# Designing a minibinder against a Methanothrix SdrD B-like domain

The target is an SdrD B-like domain-containing protein from Methanothrix sp.

Target sequence: ALNETVALNETAAEAEQGYTIEGVVFEDLDGNGVMNVNESGLANWTVNLEQSEGVVITSVNTAADGKFVFLNQLPGVYTIKEVLQAGWTLISPVDGKFTVEVINESVTHLEFANNQS

Starting binder sequence: SNLSEEEREEKEEILKMLLRLFGRDATMLAHKGITDPEVIEALIEFYAAIARALGVPEEMIEKFREAARSAAEETIRVVAERERRRQ

Predicted structure:
Amino acid sequence: ALNETVALNETAAEAEQGYTIEGVVFEDLDGNGVMNVNESGLANWTVNLEQSEGVVITSVNTAADGKFVFLNQLPGVYTIKEVLQAGWTLISPVDGKFTVEVINESVTHLEFANNQS
Amino acid sequence: SNLSEEEREEKEEILKMLLRLFGRDATMLAHKGITDPEVIEALIEFYAAIARALGVPEEMIEKFREAARSAAEETIRVVAERERRRQ
């Protein structure tokens, strides 16, 4: 009985949290657009979440390992853009953005590849 | 000005909330095949009326309308592309 009550509360809490959009900003040393085991995340990069291109609804800065996360997102279509830092070249994705659809699951593994100019 | 910096920030947060809700509604409608321009505009005006009732200035509401239209166009395109890939 107690275990059943705890399980129901956990399910309700998960439903109220919404969905997560997450990824990484990293230095792409060989320019191939793929994060290798020897490539480092880029800390303190701004990543924007936009409901319509150009309309930023929230921003985050990447963690020490280059990871970013947007918690508690409603279903919808979103654009995620990195803010390229001075002295860096955008490698991947080509236009520096991902357009994603959040419907019934979180979006993971969004990777922004960059190289120093 | 008529709005303090704090009041303008509050109204901007209201509009961001309304845009998120609109985006959800537009996405759900698109997945049901409901993409008629008249329906989309009616939904935009529904949220615009809420914003006006909450004291958002008309100039900010017009920017909201532009953002909502752009979001709907993007949503319809993305949903259509996803359905094509499933076929």
């Amino acid at each position: 009985a107690l275990n059943e009550t705890v399980a129901l509360n956990e399910t309700a809490a998960e439903a109220e949290q919404g969905y997560t959009i997450e990824g990484v900003v990293f230095e792409d040393l060989d320019g191939n657009g793929v994060m290798n085991v020897n490539e480092s995340g880029l800390a303190n990069w701004t990543v924007n979440l936009e409901q319509s291109e150009g309309v930023v609804i929230t921003s985050v800065n990447t963690a020490a390992d280059g990871k970013f996360v947007f918690l508690n997102q409603l279903p919808g279509v979103y654009t995620i853009k990195e803010v390229l830092q001075a002295g860096w070249t955008l490698i991947s994705p080509v236009d520096g953005k991902f357009t994603v659809e959040v419907i019934n699951e979180s979006v993971t593994h969004l990777e922004f590849a960059n190289n120093q100019s | 000005s008529n709005l303090s910096e704090e009041e303008r920030e509050e109204k901007e947060e209201i509009l961001k909330m309304l845009l998120r809700l609109f985006g959800r509604d537009a996405t759900m409608l698109a997945h049901k095949g409901i993409t008629d321009p008249e329906v989309i505009e009616a939904l935009i005006e529904f949220y615009a009326a809420i914003a006006r009732a909450l004291g958002v200035p008309e100039e900010m509401i017009e920017k909201f309308r532009e953002a909502a239209r752009s979001a709907a166009e993007e949503t319809i395109r993305v949903v259509a592309e996803r359905e094509r890939r499933r076929q």

All structures and binding effects described here are inferred by computation, and none has been observed experimentally.

## T27D + A67Y + R82E

What happens when the binder takes an aspartate in helix 1 and a tyrosine and a glutamate in helix 3? Predicted affinity decreases sharply, and the candidate has no reliable binding pose. In the parent sequence, Thr27 rests on target Gly76, Ala67 meets target Val55, and Arg82 forms a salt bridge with target Glu101. Reversing that charge could cause repulsion, but the other substitutions may matter as much.

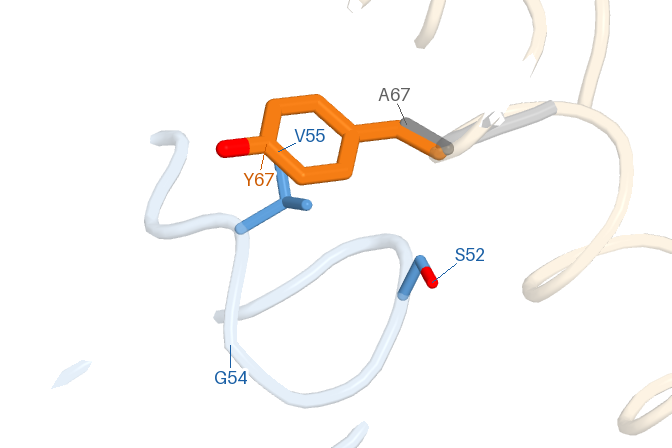
A67Y laid onto the parent's pose near target Ser52, Gly54 and Val55, with the old side chain gray, the new one orange and target residues blue. These views use one predicted model apiece and draw its polar contacts as dashes; only those that persist from model to model count as bonds in the text.

## G23W

How does tryptophan fare in place of a helix 1 glycine? It is predicted to be very harmful, leaving no dependable pose. Binder Gly23 only grazes target Gln51, Pro75 and Gly76. Light contact need not mean spare room: glycine probably lets the helix lie close to a surface that cannot accommodate a large ring.

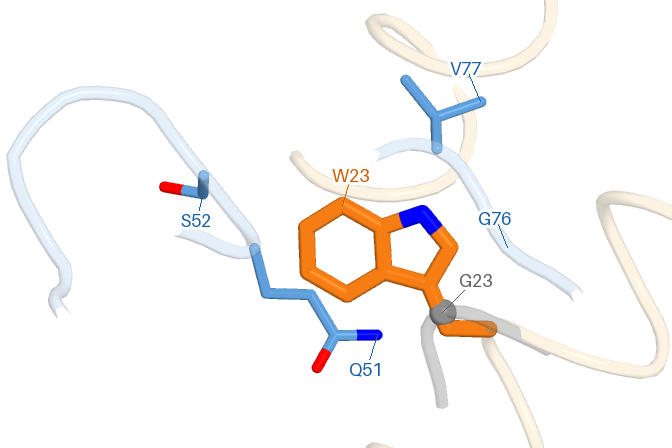
G23W beside target Gln51, Ser52, Gly76 and Val77.

## E74F + T75I + R82N

What comes of two more hydrophobic side chains and an asparagine in helix 3? Predicted affinity is essentially unchanged, so the parent sequence stays. Binder Phe74 lies against target Ser52, Val77 and Thr99, where glutamate made little contact, and binder Ile75 keeps threonine's contact with Val77. Binder Asn82 trades the salt bridge with target Glu101 for a hydrogen bond. Better packing may offset weaker charge attraction.

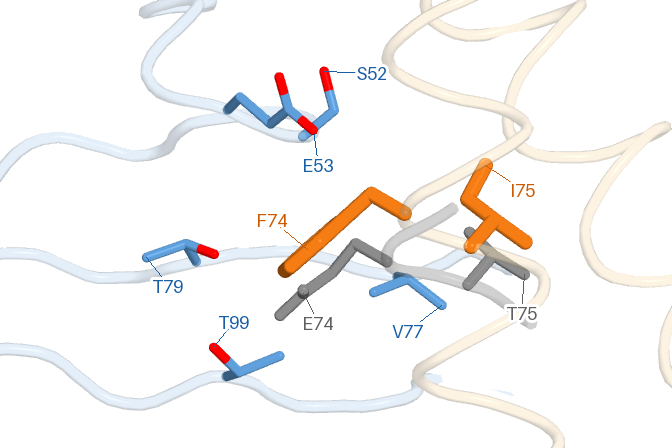
E74F and T75I with target Ser52, Val77 and Thr99.

## S70D

Does it matter whether this helix 3 position holds serine or aspartate? The substitution is predicted to be harmless but brings no gain, and it is not kept. Binder Ser70 hydrogen-bonds to target Ser52, which Asp70 merely brushes, so that bond appears dispensable.

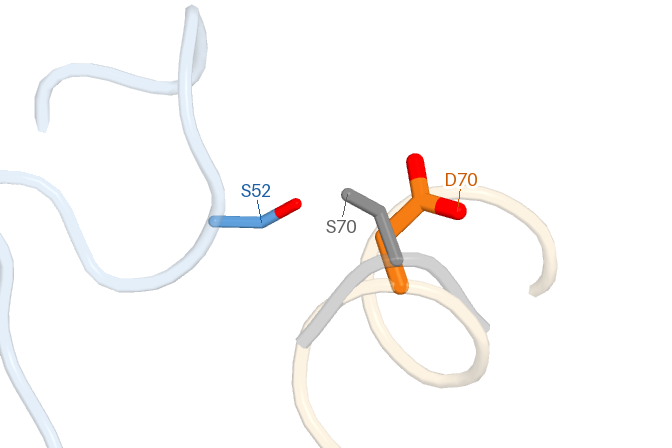
S70D next to target Ser52.

## R20Q

What does a neutral glutamine do in place of a helix 1 arginine? Predicted affinity increases, and this candidate becomes the parent sequence. Like arginine, binder Gln20 contacts target Ile57 and hydrogen-bonds to target Gln73. It also packs against target Leu74 and Tyr78 and hydrogen-bonds to the tyrosine. A shorter side chain that can both donate and accept hydrogen bonds seems to suit this partly polar patch.

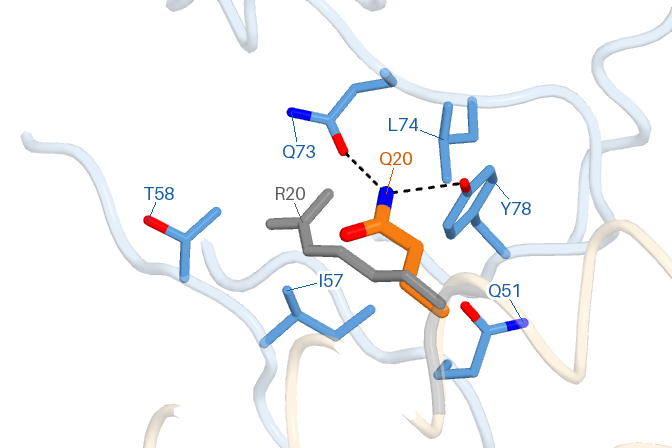
R20Q among target Ile57, Gln73, Leu74 and Tyr78.

## A71R + E74L + R82I

How does helix 3 respond to an arginine, a leucine and an isoleucine together? Predicted affinity decreases steeply, and no convincing complex emerges. Binder Ala71 sits at the edge of target Gln51 and Ser52, where arginine may be too long. Isoleucine at binder position 82 cannot pair with the charge of target Glu101. Neither these effects nor that of E74L can be separated here.

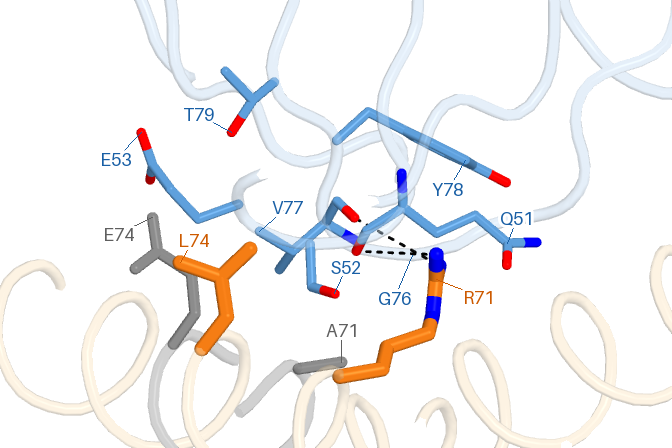
A71R and E74L near target Gln51, Ser52, Val77 and Thr79.

## L19F

What if a helix 1 leucine becomes aromatic? The substitution is predicted to be strongly harmful. Binder Phe19 retains leucine's contacts with target Gln51 and Val55 and adds Ser52. Its neighbour Gln20, however, loses its hydrogen bonds to target Gln73 and Tyr78. The ring may shift the helix, at a cost that a new bond from binder Thr27 to the target Val77 backbone does not repay.

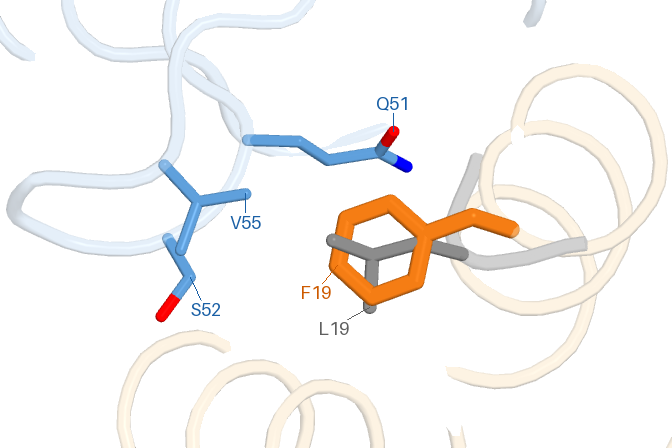
L19F against target Gln51, Ser52 and Val55.

## L21N + A71I + V78I

What follows from an asparagine in helix 1 and two isoleucines in helix 3? Predicted affinity decreases greatly, with no trustworthy pose. In the parent sequence, binder Leu21 contacts target Leu74, binder Val78 contacts target Val77, and binder Ala71 skims target Gln51 and Ser52. Lost hydrophobic contact or added bulk could be responsible, but no single substitution can be blamed.

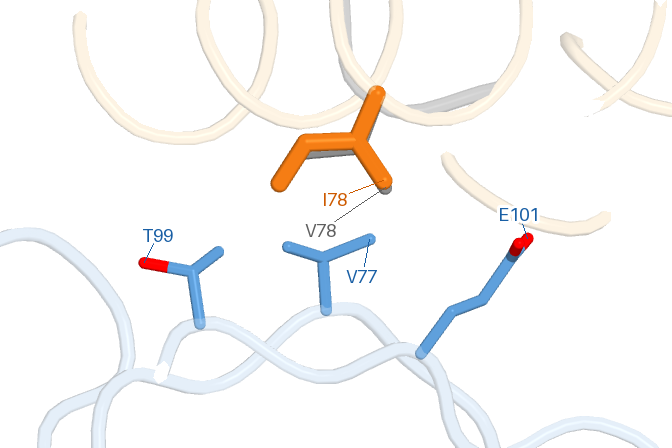
V78I laid onto the parent's pose, with target Val77, Thr99 and Glu101.

## R24K

Are arginine and lysine interchangeable at this helix 1 position? Predicted affinity decreases with lysine, so arginine stays. Binder Arg24 rests on target Pro75, while Lys24 touches both Pro75 and target Leu74. These contacts do not explain the loss.

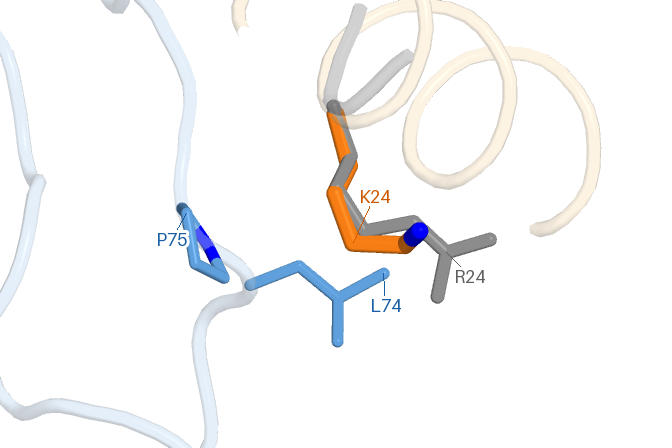
R24K beside target Leu74 and Pro75.

## V78M

What is the effect of a longer, flexible side chain at this helix 3 position? Methionine is predicted to be harmful. Binder Met78 keeps valine's contact with target Val77 and extends to target Thr99 and Val100, while binder Arg82 loses touch with target Ile103. Reaching more residues need not improve the fit, and compact valine may simply seat the helix better.

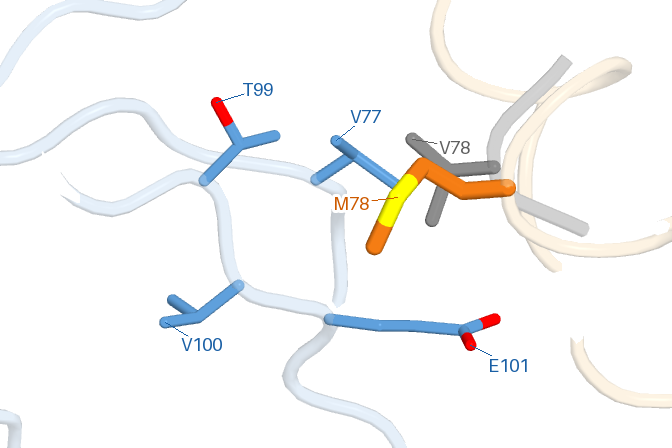
V78M with target Val77, Thr99, Val100 and Glu101.

## A71G

What happens when this helix 3 alanine loses its methyl group? Predicted affinity decreases. Binder Gly71 makes a backbone hydrogen bond to target Ser52, which alanine only brushed, and binder Arg82 shifts its packing from target Ile103 to Glu101. Glycine tends to destabilize helices, which may outweigh the new bond.

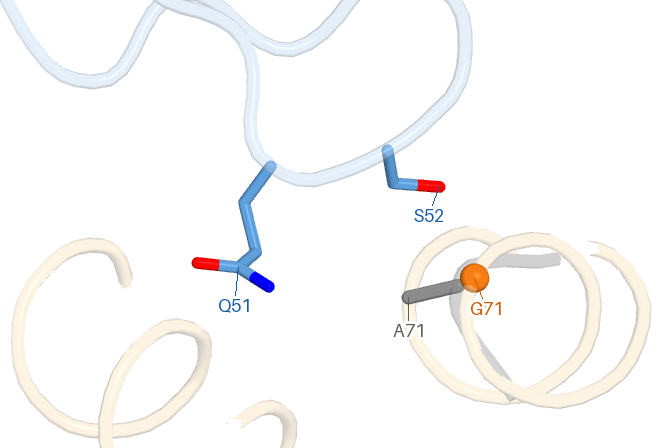
A71G near target Gln51 and Ser52.

## L21Y

How does tyrosine compare with leucine at this helix 1 position? It is predicted to be harmless, with no clear benefit, and the parent sequence stands. Either binder side chain lies against target Leu74, suggesting that this contact tolerates different large shapes.

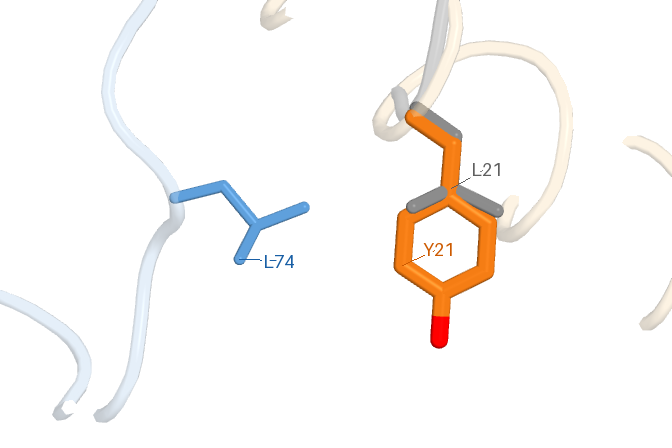
L21Y next to target Leu74.

## Q20I

What if the helix 1 glutamine gives way to a nonpolar isoleucine? Predicted affinity decreases. Binder Ile20 still packs against target Ile57 and Leu74, but it cannot reproduce glutamine's hydrogen bonds to target Gln73 and Tyr78. Binder Leu21 and Arg82 also lose packing contacts. Position 20 appears to need a polar tip as well as a hydrocarbon stem.

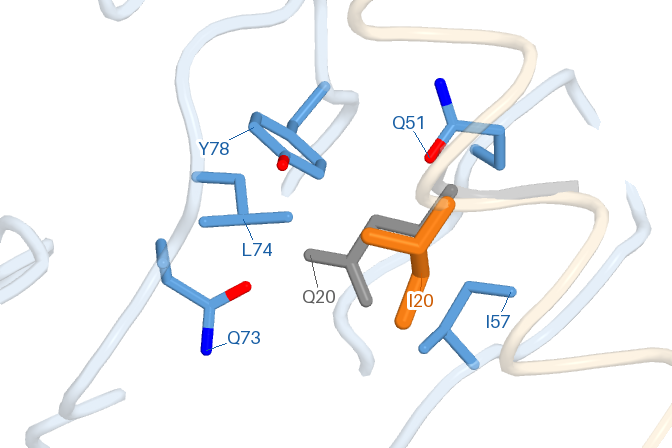
Q20I among target Ile57, Gln73, Leu74 and Tyr78.

## A71N

What does a small amide do in place of the helix 3 alanine? It is predicted to be helpful, and the candidate becomes the new parent sequence. Binder Asn71 hydrogen-bonds to the backbone of target Gln51, which alanine hardly touched. In helix 1, Lys16 gains a hydrogen bond to the target Val56 backbone, and the Gln20 backbone gains one to target Gln51. Asparagine seems to have the reach and polarity to engage this strand.

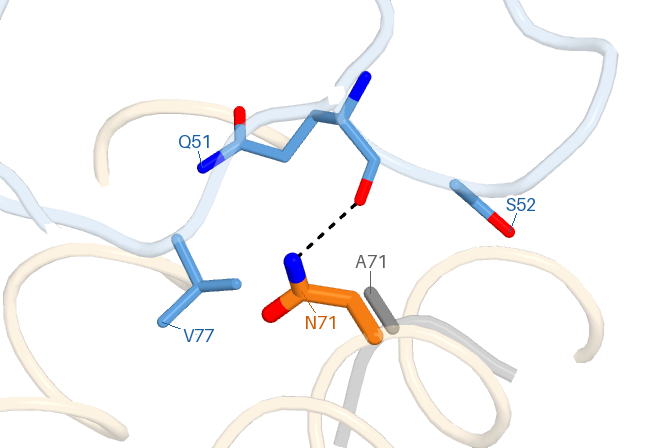
A71N with target Gln51, Ser52 and Val77.

## Q20F + R24K + R82L

How do phenylalanine and lysine in helix 1 combine with leucine in helix 3? Together they are predicted to be severely harmful, and the pose becomes uncertain. Binder Phe20 lacks the polar tip that bonded to target Gln73 and Tyr78, and binder Leu82 cannot form a salt bridge with target Glu101. R24K was already unfavorable alone, so all three may contribute.

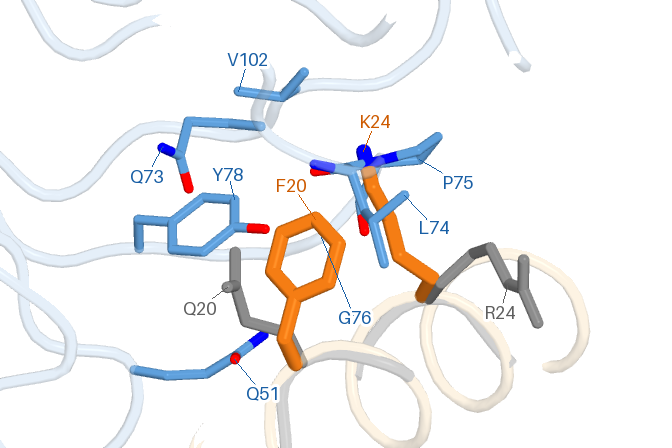
Q20F and R24K laid onto the parent's pose near target Gln73, Leu74, Pro75 and Tyr78.

## V78A

What results from trimming this helix 3 valine to alanine? Predicted affinity decreases by a wide margin. Binder Ala78 scarcely reaches target Val77, and binder His31 loses its hydrogen bond and packing with target Glu101. Since methionine also fared worse than valine, this position seems to need a closely matched size.

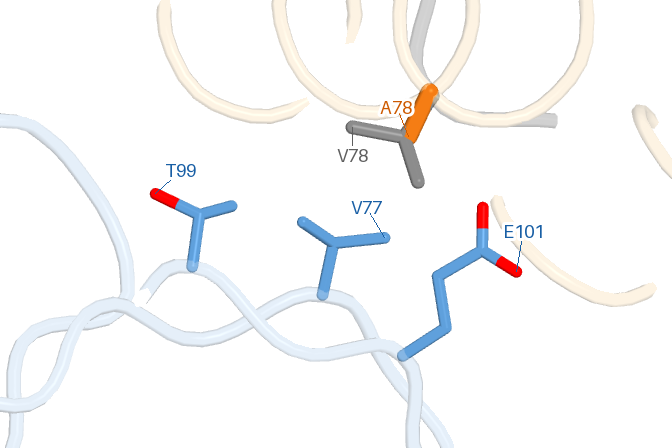
V78A with target Val77, Thr99 and Glu101.

## L21Y

How does this helix 1 tyrosine behave now that the binder carries Asn71? Predicted affinity again holds steady, and leucine is retained. Binder Tyr21 contacts target Leu74 just as leucine does, apparently adding nothing of value.

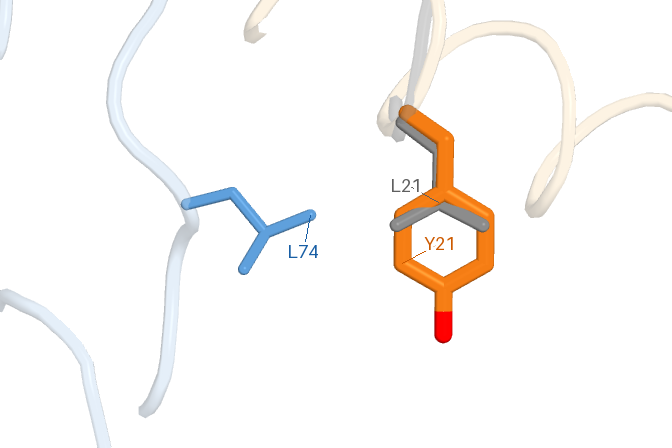
L21Y beside target Leu74.

## H31R + Y47F + N71A

What comes of one substitution in each helix, including a return to alanine at position 71? The combination is predicted to be harmful. Binder Arg31 only skims target Glu101 and Ile103, losing histidine's packing and its hydrogen bond to Glu101. Binder Ala71 touches target Gln51 but gives up the hydrogen bond to its backbone, and binder position 47 makes no lasting target contact either way. Undoing A71N plausibly explains some of the decrease.

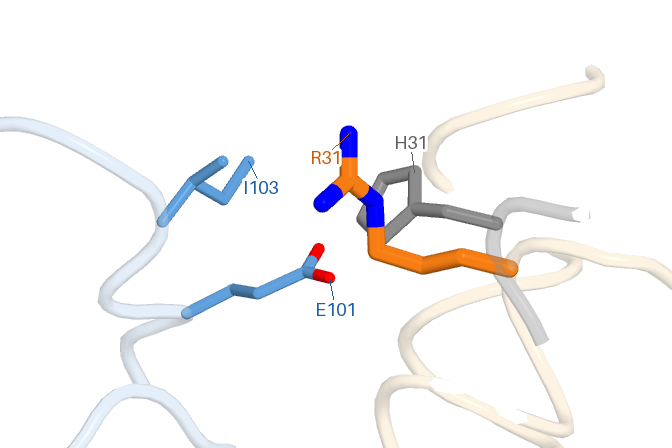
H31R near target Glu101 and Ile103.

## Q20R + E74L + V79N

What happens when arginine returns to helix 1 while helix 3 takes a leucine and an asparagine? Predicted affinity increases, and all three substitutions are carried forward. Binder Leu74 packs against target Val77 and Thr99, which glutamate only grazed, and binder Asn71 gains a hydrogen bond to the target Val77 backbone. Binder Arg20 holds target Ile57 and Gln73 but loses Tyr78. Binder Asn79, like valine, hardly meets target Glu101, and binder His31 lets go of that residue.

Leucine's hydrophobic packing is a plausible source of the gain, but it was never tested alone, and E74L also appeared in a much poorer candidate.

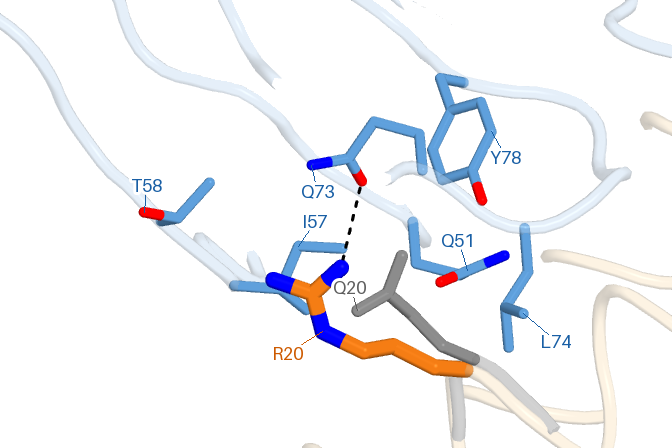
Q20R among target Ile57, Gln73, Leu74 and Tyr78.

## What this target wants from a binder

The best design differs from the start by A71N + E74L + V79N. Its predicted affinity is far higher, and its interface is modelled with confidence.

Final binder sequence: SNLSEEEREEKEEILKMLLRLFGRDATMLAHKGITDPEVIEALIEFYAAIARALGVPEEMIEKFREAARSNAELTIRVNAERERRRQ

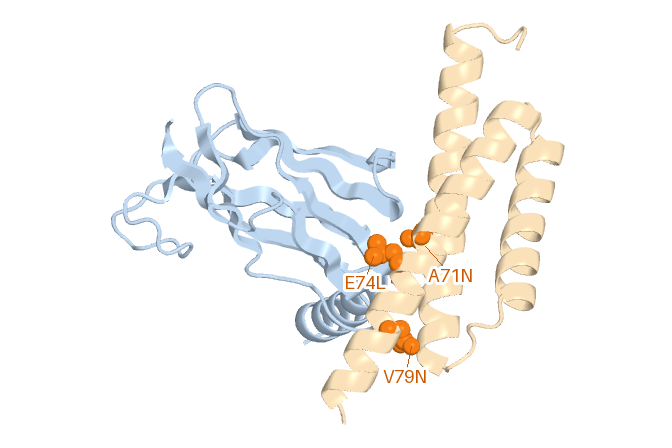
The whole final complex, with the target pale blue, the binder pale orange and side chains that differ from the start as orange spheres.

In binder helix 1, the predictions favor leucine at 19 against target Gln51, glycine at 23, and arginine over lysine at 24 against target Pro75. Position 20 suits a long side chain with a polar tip that lies on target Ile57 and bonds to Gln73. Glutamine did better in a direct comparison, although the best design has arginine. Binder Lys16, Thr27, Met28 and His31 extend the contact, but none was varied alone.

In binder helix 3, the predictions favor asparagine at 71 to bond with the target backbone at Gln51 and Val77, and valine at 78 to cover target Val77, which binder Thr75 also touches. Leucine at 74 probably helps cover the same surface. Position 82 seems to suit a partner for target Glu101: arginine forms a salt bridge and asparagine was tolerated, whereas acidic or hydrophobic replacements appeared only in very poor combinations.

The predictions argue against large rings at binder positions 19 and 23, a purely nonpolar side chain at 20, glycine at 71, and either shrinking or lengthening the valine at 78.